# Tuning a nanobody against an EscU/YscU/HrcU family switch protein

The target, an EscU/YscU/HrcU family type III secretion export apparatus switch protein: MEYSTQELLDEPMKKVIRDSSAVIVNPTHVAIGIYFDPDNGIMPLVSLKCINDKALAVKAYAKKVGTPVVRYPELARKLYHKYHLFDVMIDQDLLNVMDILIWLKKIEIEGLLRDEMDYTCH

The starting binder, a 118-residue nanobody: QVQLVESGGGLVQAGGSLRLSCAASGSISSLYMMGWYRQAPGKERELVAAILIYPDLIYYADSVKGRFTISRDNAKNTVYLQMNSLKPEDTAVYYCAAKSSLGATEYWGQGTQVTVSS

The two are predicted to dock like this:
Amino acid sequence: MEYSTQELLDEPMKKVIRDSSAVIVNPTHVAIGIYFDPDNGIMPLVSLKCINDKALAVKAYAKKVGTPVVRYPELARKLYHKYHLFDVMIDQDLLNVMDILIWLKKIEIEGLLRDEMDYTCH
Amino acid sequence: QVQLVESGGGLVQAGGSLRLSCAASGSISSLYMMGWYRQAPGKERELVAAILIYPDLIYYADSVKGRFTISRDNAKNTVYLQMNSLKPEDTAVYYCAAKSSLGATEYWGQGTQVTVSS
């Protein structure tokens, strides 16, 4: 089922999606944004947490604007339950998220980046 | 160490306005986020609005969009919450919060009561 993704997202949320480094998704309607800004000393943090129709809207908008969308249901669920909005990643979650960001960079350099990537099958 | 001091709470009629202020002091250079939470009796604490200090990413809860505005005065290390068109369901204790990159530490103010009468 497809909804108009623009009707569910206000401009602050759209800016968050555009500025996020990746959106980690659970195909059962979880979306977790990751923001990483090493040039300003900001470690990976949760930039958005959405479920259900808003998560579908986030995913669709991320694909539209070129923000990487990564299918990783297990991690999406873990981050949704463990972290609050704008929390920095810690411990093993930091390492896992960094692995994803490094993987995305390699794929981008190789010209293989698609509008949705599947981390569980790579 | 960071200290957060809220002000601006009080009693107001429905449809009215209040402006909350939160001044941060102490070791504030490592703060990357400031925001407002609220907790009504018998309910869980809820994030109302937040600003990520760089690059100015802003969040609003759906229940306050279009009515509340968060802003920051960099010179005074102060965050404001302008609350317009207040409703009785906005009645809660409002807490200022901040997050530091040092040790993933959260800081909280003591809270200020906002009461909206019908």

The site combined a helical stretch of the target around Lys15, Val16 and Asp19, the strand residues Tyr35 and Leu45, and a loop running through Leu85, Phe86, Asp87 and Val88. The nanobody's CDR1 and CDR2 met these surfaces mostly through hydrophobic packing, while CDR3 and the framework added salt bridges.

All structures and outcomes here were computed by prediction, and none was confirmed by experiment. Each candidate was made from, and compared with, the best design so far, called the working design. Mutated positions always belong to the binder, and numbering is sequential along each chain, with no antibody scheme applied.

## p.Ser101Arg

Ser101, in CDR3, had no steady contact with the target. The p.Ser101Arg variant had higher predicted affinity than the starting binder and became the working design. Arginine hydrogen-bonded to the backbone of target Asn40, probably because its length bridged a gap that serine could not.

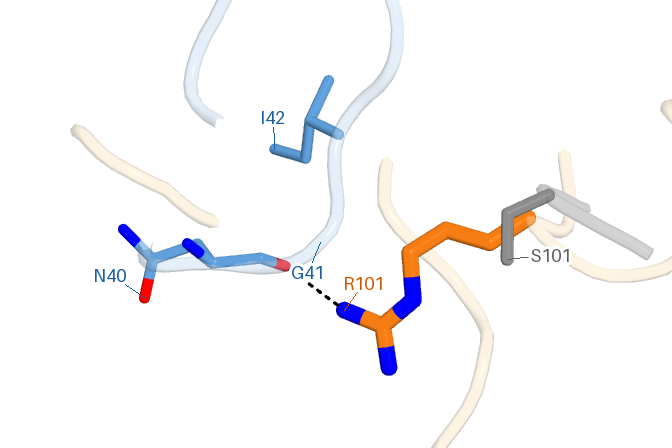
Close-up of p.Ser101Arg with the old side chain in gray, the new one in orange, and target Asn40, Gly41 and Ile42 in blue. Dashes in these pictures mark polar contacts in a single prediction; the text counts only contacts that most of the models share.

## p.Leu52Pro

Leu52, in CDR2, packed against target Leu45 and Phe86. The proline substitution sharply reduced predicted affinity, and no reliable binding pose emerged. Proline is shorter and lacks a backbone NH, so it may have both emptied a hydrophobic contact and distorted CDR2.

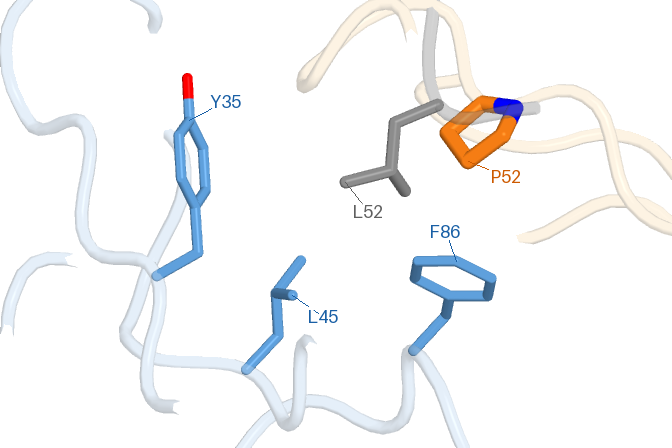
p.Leu52Pro beside target Tyr35, Leu45 and Phe86.

## p.Leu52Lys + p.Glu106Asp

This candidate replaced the same leucine, along with CDR3's Glu106, which sat near the like charge of target Asp87. With both mutations, affinity was expected to fall steeply. The complex could not be modelled with confidence. A lysine charge among hydrophobic side chains was a plausible cause, though the aspartate's share was unknown.

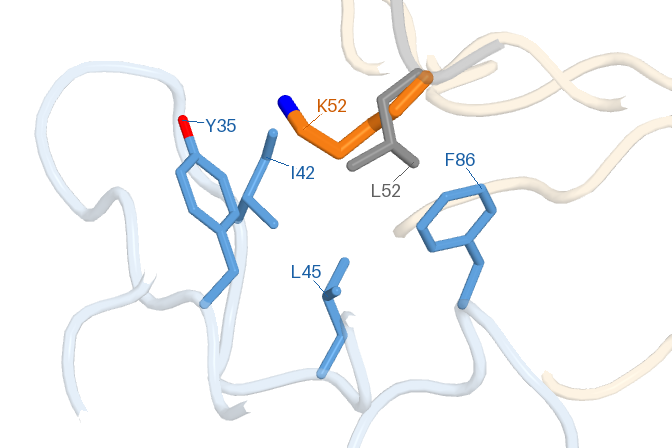
p.Leu52Lys, laid onto the earlier design's pose, with target Tyr35, Ile42, Leu45 and Phe86.

## p.Glu106Arg

Here the glutamate facing target Asp87 had its charge reversed. Carrying p.Glu106Arg, the binder was about unchanged in predicted binding, and the working design stayed as it was. Arg106 formed a salt bridge with Asp87, and binder Lys99 gained a hydrogen bond to the backbone of target Leu85. Salt bridges often earn little when water competes for both charges, which may have applied here.

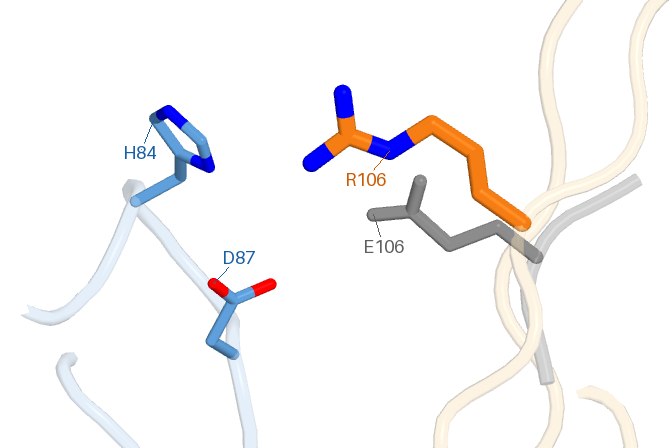
p.Glu106Arg with target His84 and Asp87.

## p.Tyr32Asn + p.Glu106Arg

Tyr32, in CDR1, packed on target Leu45 and Val88 and hydrogen-bonded to the backbone of target Phe86, while Glu106 still faced target Asp87. The double variant had higher predicted affinity, and both mutations were carried forward.

Arg106 paired with Asp87 and packed on target His84, whereas Asn32 only grazed target Ile42 and Leu45. Since Arg106 alone had been neutral, the gain apparently needed Asn32, by itself or in combination. Removing the bulky ring may have let neighbours resettle: binder Leu47 reached target Phe86, and binder Tyr54 reached target Tyr35 and Ile42, although other packing was lost.

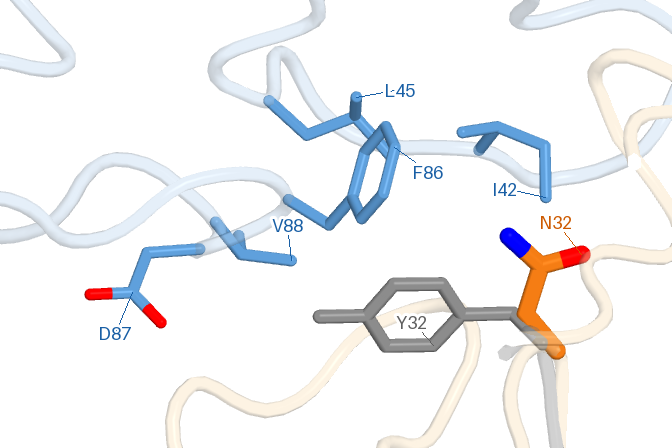
p.Tyr32Asn with target Ile42, Leu45, Phe86, Asp87 and Val88.

## p.Met33Tyr + p.Leu102Met

Met33, in CDR1, packed on target Phe86, and Leu102, in CDR3, brushed target Gly41, Met43 and Val88. Together the substitutions greatly reduced predicted affinity. Tyr33 still lay against Phe86 and Met102 packed on Met43, so the contacts did not explain the drop.

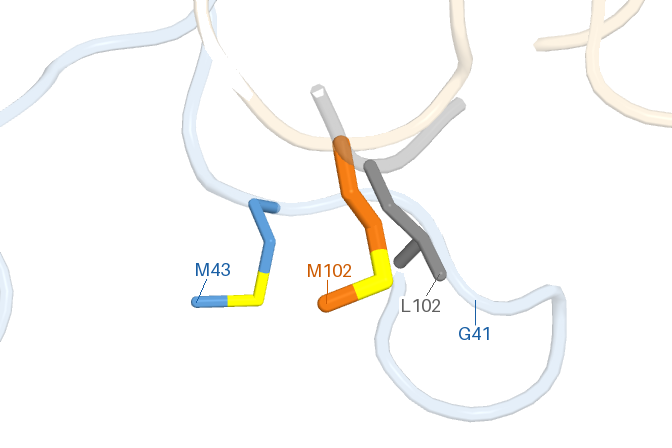
p.Leu102Met near target Gly41 and Met43.

## p.Met33Leu + p.Tyr54Asn

Met33 was replaced again, this time with CDR2's Tyr54, which rested on target Tyr35, Asn40 and Ile42. For this pair, affinity was predicted to decrease severely. No dependable pose was found. Methionine's flexible, unbranched chain may have fitted target Phe86 better than either leucine or tyrosine, but losing the Tyr54 ring could also have been responsible.

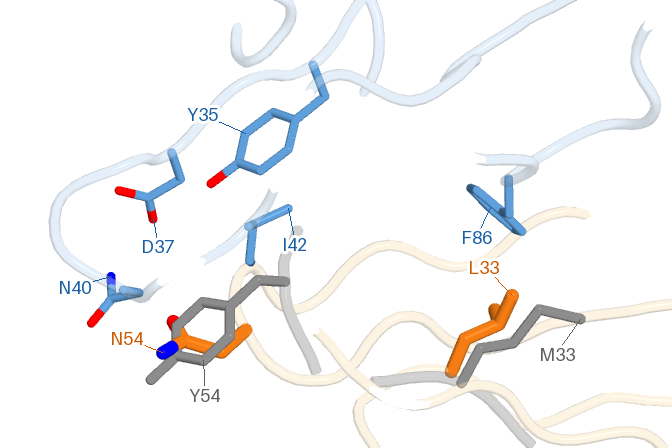
p.Met33Leu + p.Tyr54Asn with target Tyr35, Asp37, Asn40, Ile42 and Phe86.

## p.Lys99Thr + p.Ala104Asn

In CDR3, Lys99 packed on target Phe86, formed a salt bridge with target Asp87 and hydrogen-bonded to the backbone of target Leu85. Ala104 lightly touched target Val88 and Ile90. Carrying both mutations, the binder improved in predicted binding and became the working design.

The pose shifted. Thr99 hardly reached Asp87, but Asn104 packed on it and hydrogen-bonded to the Val88 backbone. Binder Asn32 gained a hydrogen bond to the Phe86 backbone, and binder Ala50 and Leu52 regained their packing on target Phe86 and Leu45, respectively. A closer fit to the target loop may have outweighed the lost lysine contacts, though this candidate could not separate the two mutations.

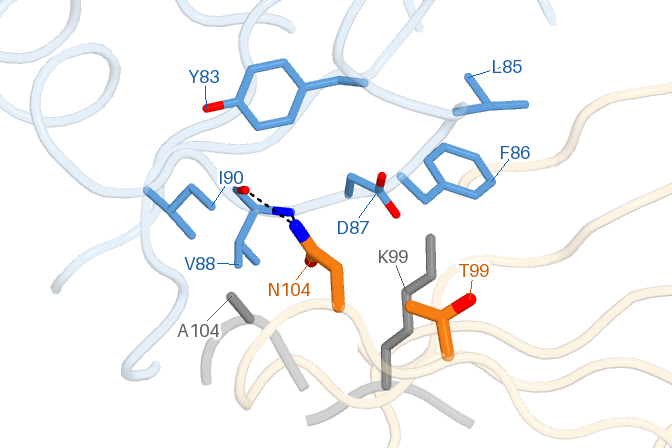
p.Lys99Thr + p.Ala104Asn with target Tyr83, Leu85, Phe86, Asp87, Val88 and Ile90.

## p.Ile28Thr + p.Pro55Gly

Ile28, in CDR1, had no lasting target contact, while Pro55, in CDR2, packed on target Tyr35. The variant's predicted affinity was similar to the working design's, and it was not kept. Neither new residue held a steady contact, but binder Leu52 picked up Tyr35, perhaps covering for the proline.

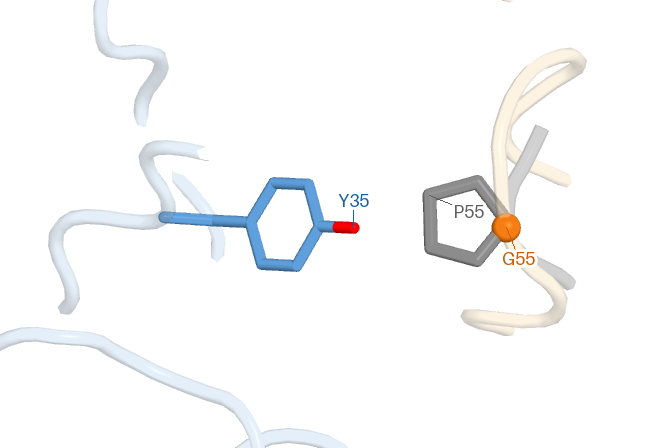
p.Pro55Gly beside target Tyr35.

## p.Tyr54Arg + p.Pro55Gly

In the shifted pose, Tyr54 only skimmed target Ile42, next to Pro55 on target Tyr35. These substitutions were roughly neutral for predicted affinity and were set aside. Arg54 grazed target Asn40 and Ile42, and binder Leu52 again took up Tyr35. This part of CDR2 seemed peripheral enough to tolerate change.

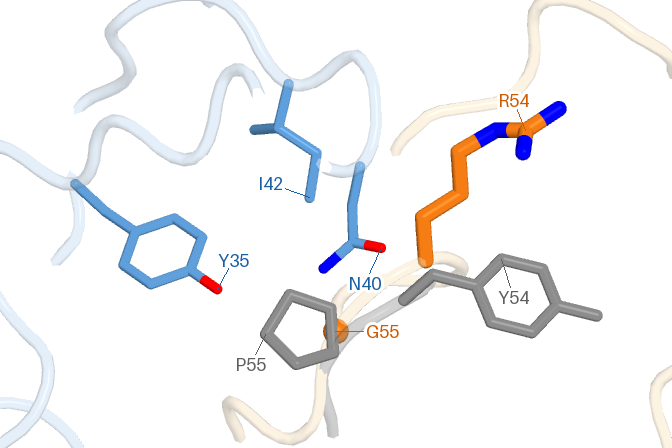
p.Tyr54Arg + p.Pro55Gly with target Tyr35, Asn40 and Ile42.

## p.Pro55Gly + p.Thr99Lys

This candidate removed the proline from target Tyr35 and restored lysine at position 99, where threonine just reached target Asp87. Affinity was expected to stay about level, so neither mutation was adopted. Lys99 packed on target Phe86 and Asp87 without its former salt bridge. That lysine could return at no evident cost suggested that Asn104 had driven the earlier gain.

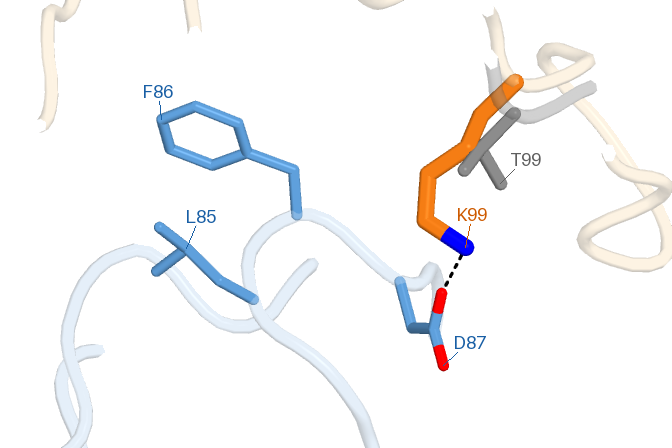
p.Thr99Lys with target Leu85, Phe86 and Asp87.

## p.Ile58Tyr + p.Asn104Met

Ile58, in CDR2, packed on target Pro12, and Asn104 held target Asp87 and the Val88 backbone. Carrying both replacements, the binder was badly impaired in predicted binding. Tyr58 only brushed target Pro12 and Val16, Met104 made no steady contact, and binder Asn32 lost its hydrogen bond to target Phe86. Methionine has no amide to offer the target backbone, a likely contributor, though weaker packing at position 58 may also have mattered.

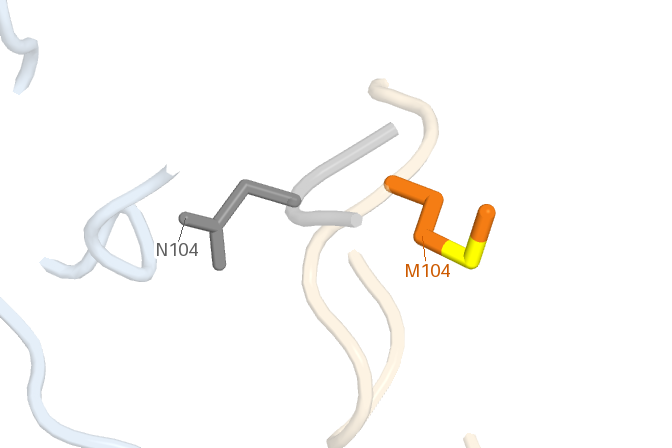
p.Asn104Met, with the old binder laid onto the new pose and no target residue close enough to draw.

## p.Ala50Val + p.Leu52Phe

Both CDR2 residues packed on target Phe86, and Leu52 also met target Leu45. The variant had far lower predicted affinity. It gave no trustworthy pose, possibly because two larger side chains crowded the space around Phe86. Keeping both positions hydrophobic was not enough.

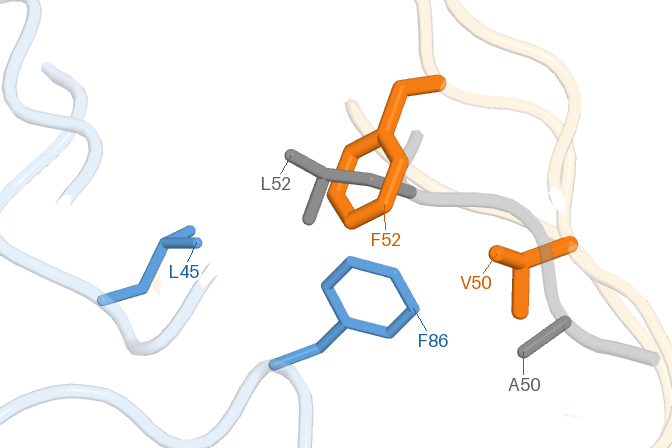
p.Ala50Val + p.Leu52Phe with target Leu45 and Phe86.

## p.Ala50Asp + p.Arg101Trp

Ala50 lay against target Phe86, while Arg101 by now made only glancing contact with target Val88. The substitutions reduced predicted affinity. Asp50 still packed on Phe86, and Trp101 still only grazed Val88. A carboxylate against an aromatic face was probably unfavorable, but a cost from losing the arginine could not be excluded.

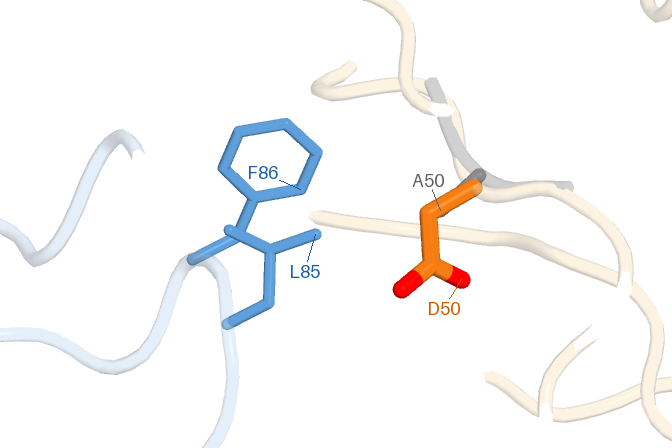
p.Ala50Asp with target Leu85 and Phe86.

## p.Tyr54Arg

Tyr54, with its faint contact to target Ile42, was replaced on its own. With arginine there, affinity was predicted to hold roughly steady, and the tyrosine stayed. Arg54 touched Ile42 just as lightly, consistent with a position at the rim in this pose.

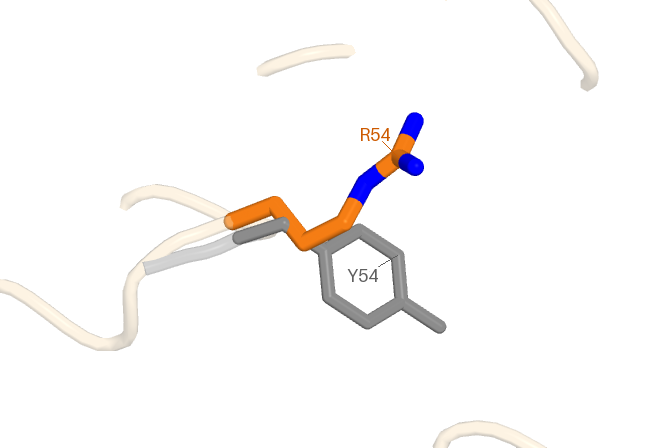
p.Tyr54Arg, with no target residue close enough to draw.

## p.Tyr59Phe + p.Asn104Asp

Tyr59, in CDR2, packed on target Leu85, and Asn104 engaged target Asp87 and Val88. Carrying this pair, the binder was strongly impaired in predicted binding. Phe59 kept its packing, but Asp104 lost steady contact, and the hydrogen bond from binder Asn32 to target Phe86 disappeared again. Aspartate lacks asparagine's side-chain hydrogen-bond donor and would repel Asp87, making it the likelier cause, although the tyrosine's hydroxyl was never removed alone.

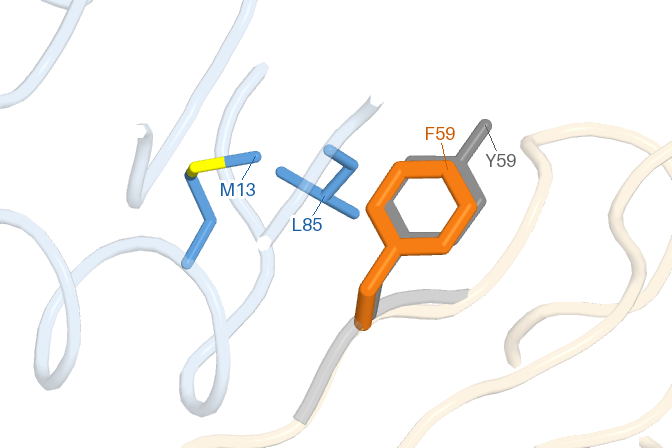
p.Tyr59Phe with target Met13 and Leu85.

## p.Ala50Gly + p.Asn104Ile

This candidate removed the Ala50 methyl from target Phe86 and the Asn104 amide from target Asp87 and Val88. Its predicted affinity was much lower than the working design's. The binder could not be placed with confidence. Glycine may have left a gap, and isoleucine could not supply the side-chain hydrogen bond, so either could have been at fault.

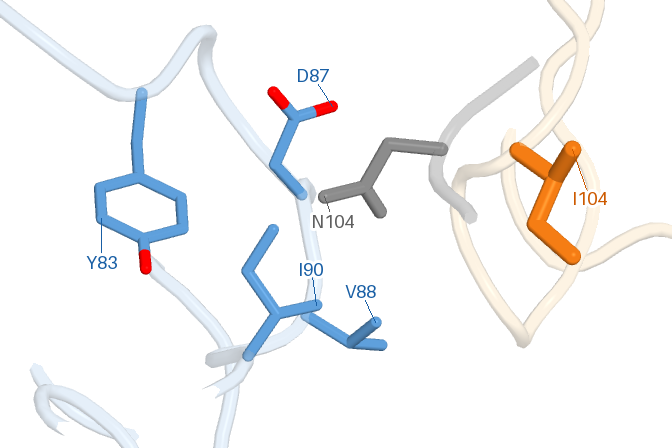
p.Asn104Ile, laid onto the earlier design's pose, with target Tyr83, Asp87, Val88 and Ile90.

## p.Pro55Gly

Pro55, resting on target Tyr35, was changed alone. The substitution was about neutral for predicted affinity and was not retained. As in the paired candidates, binder Leu52 gained packing on Tyr35 while binder Leu57 lost target Lys15, which looked like an even trade.

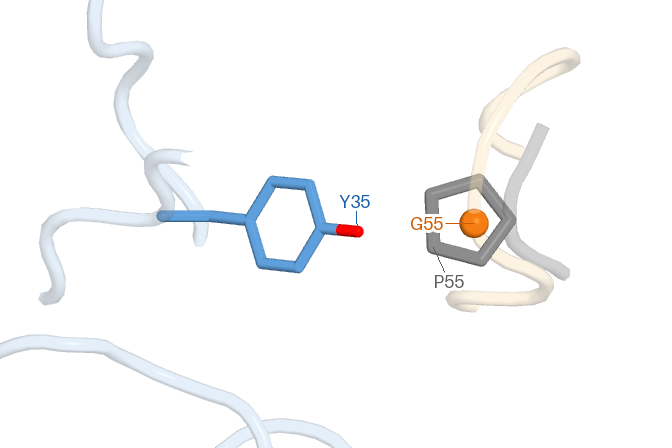
p.Pro55Gly next to target Tyr35.

## p.Thr105Arg

Thr105, in CDR3, made no steady target contact. With arginine in its place, affinity was expected to decrease sharply. Arg105 found no partner either, but the pose moved, and binder Asn32, Leu52 and Leu57 lost their respective contacts with target Phe86, Leu45 and Lys15. The effect seemed indirect, perhaps through a change in the shape of CDR3 between Asn104 and Arg106.

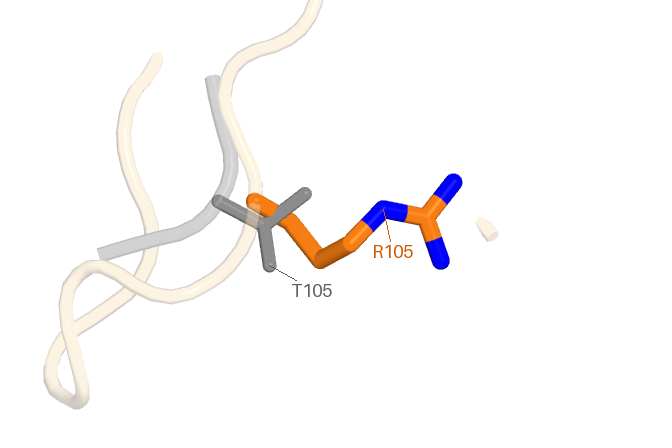
p.Thr105Arg, with the old binder laid onto the new pose and no target residue close enough to draw.

## The final design

The best design carried p.Tyr32Asn + p.Lys99Thr + p.Ser101Arg + p.Ala104Asn + p.Glu106Arg. Its predicted binding was far better than the starting binder's, and its interface was modelled with confidence.

Its sequence: QVQLVESGGGLVQAGGSLRLSCAASGSISSLNMMGWYRQAPGKERELVAAILIYPDLIYYADSVKGRFTISRDNAKNTVYLQMNSLKPEDTAVYYCAATSRLGNTRYWGQGTQVTVSS

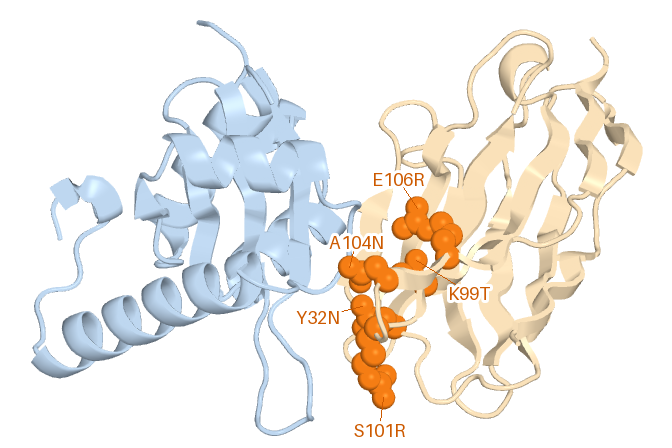
The whole final complex, with the target in pale blue, the binder in pale orange and the side chains that differ from the start as orange spheres.

## What this target wants from a binder

The predictions favored a snug hydrophobic fit around target Phe86, supplied by binder Met33, Ala50, Leu52 and Leu57. Leu52 also covered target Leu45, and Leu57 reached target Tyr35 and the helix. Every candidate altering position 33, 50 or 52 fared worse, though only p.Leu52Pro was tested alone. Added bulk, charge, proline and glycine all looked risky there.

Along the target loop, the predictions favored small amides: binder Asn32 bonded to the Phe86 backbone and Asn104 to the Val88 backbone. Candidates with a hydrophobic or acidic replacement for Asn104 fell far behind, each alongside a second mutation. Binder Arg106 complemented target Asp87, but gave no predicted gain alone. At position 101, arginine was favored over serine, even though its hydrogen bond did not last.

Binder Ile58 and Tyr60 on target Pro12, Tyr59 on target Leu85, Asp62 paired with target Lys54, and Lys65 against target Leu8 and Asp10 completed the modelled interface. Binder positions 28, 54, 55 and 99 tolerated the changes tried in the final pose. The predictions argued against arginine at position 105, where even a side chain that touched nothing on the target could unsettle the fit.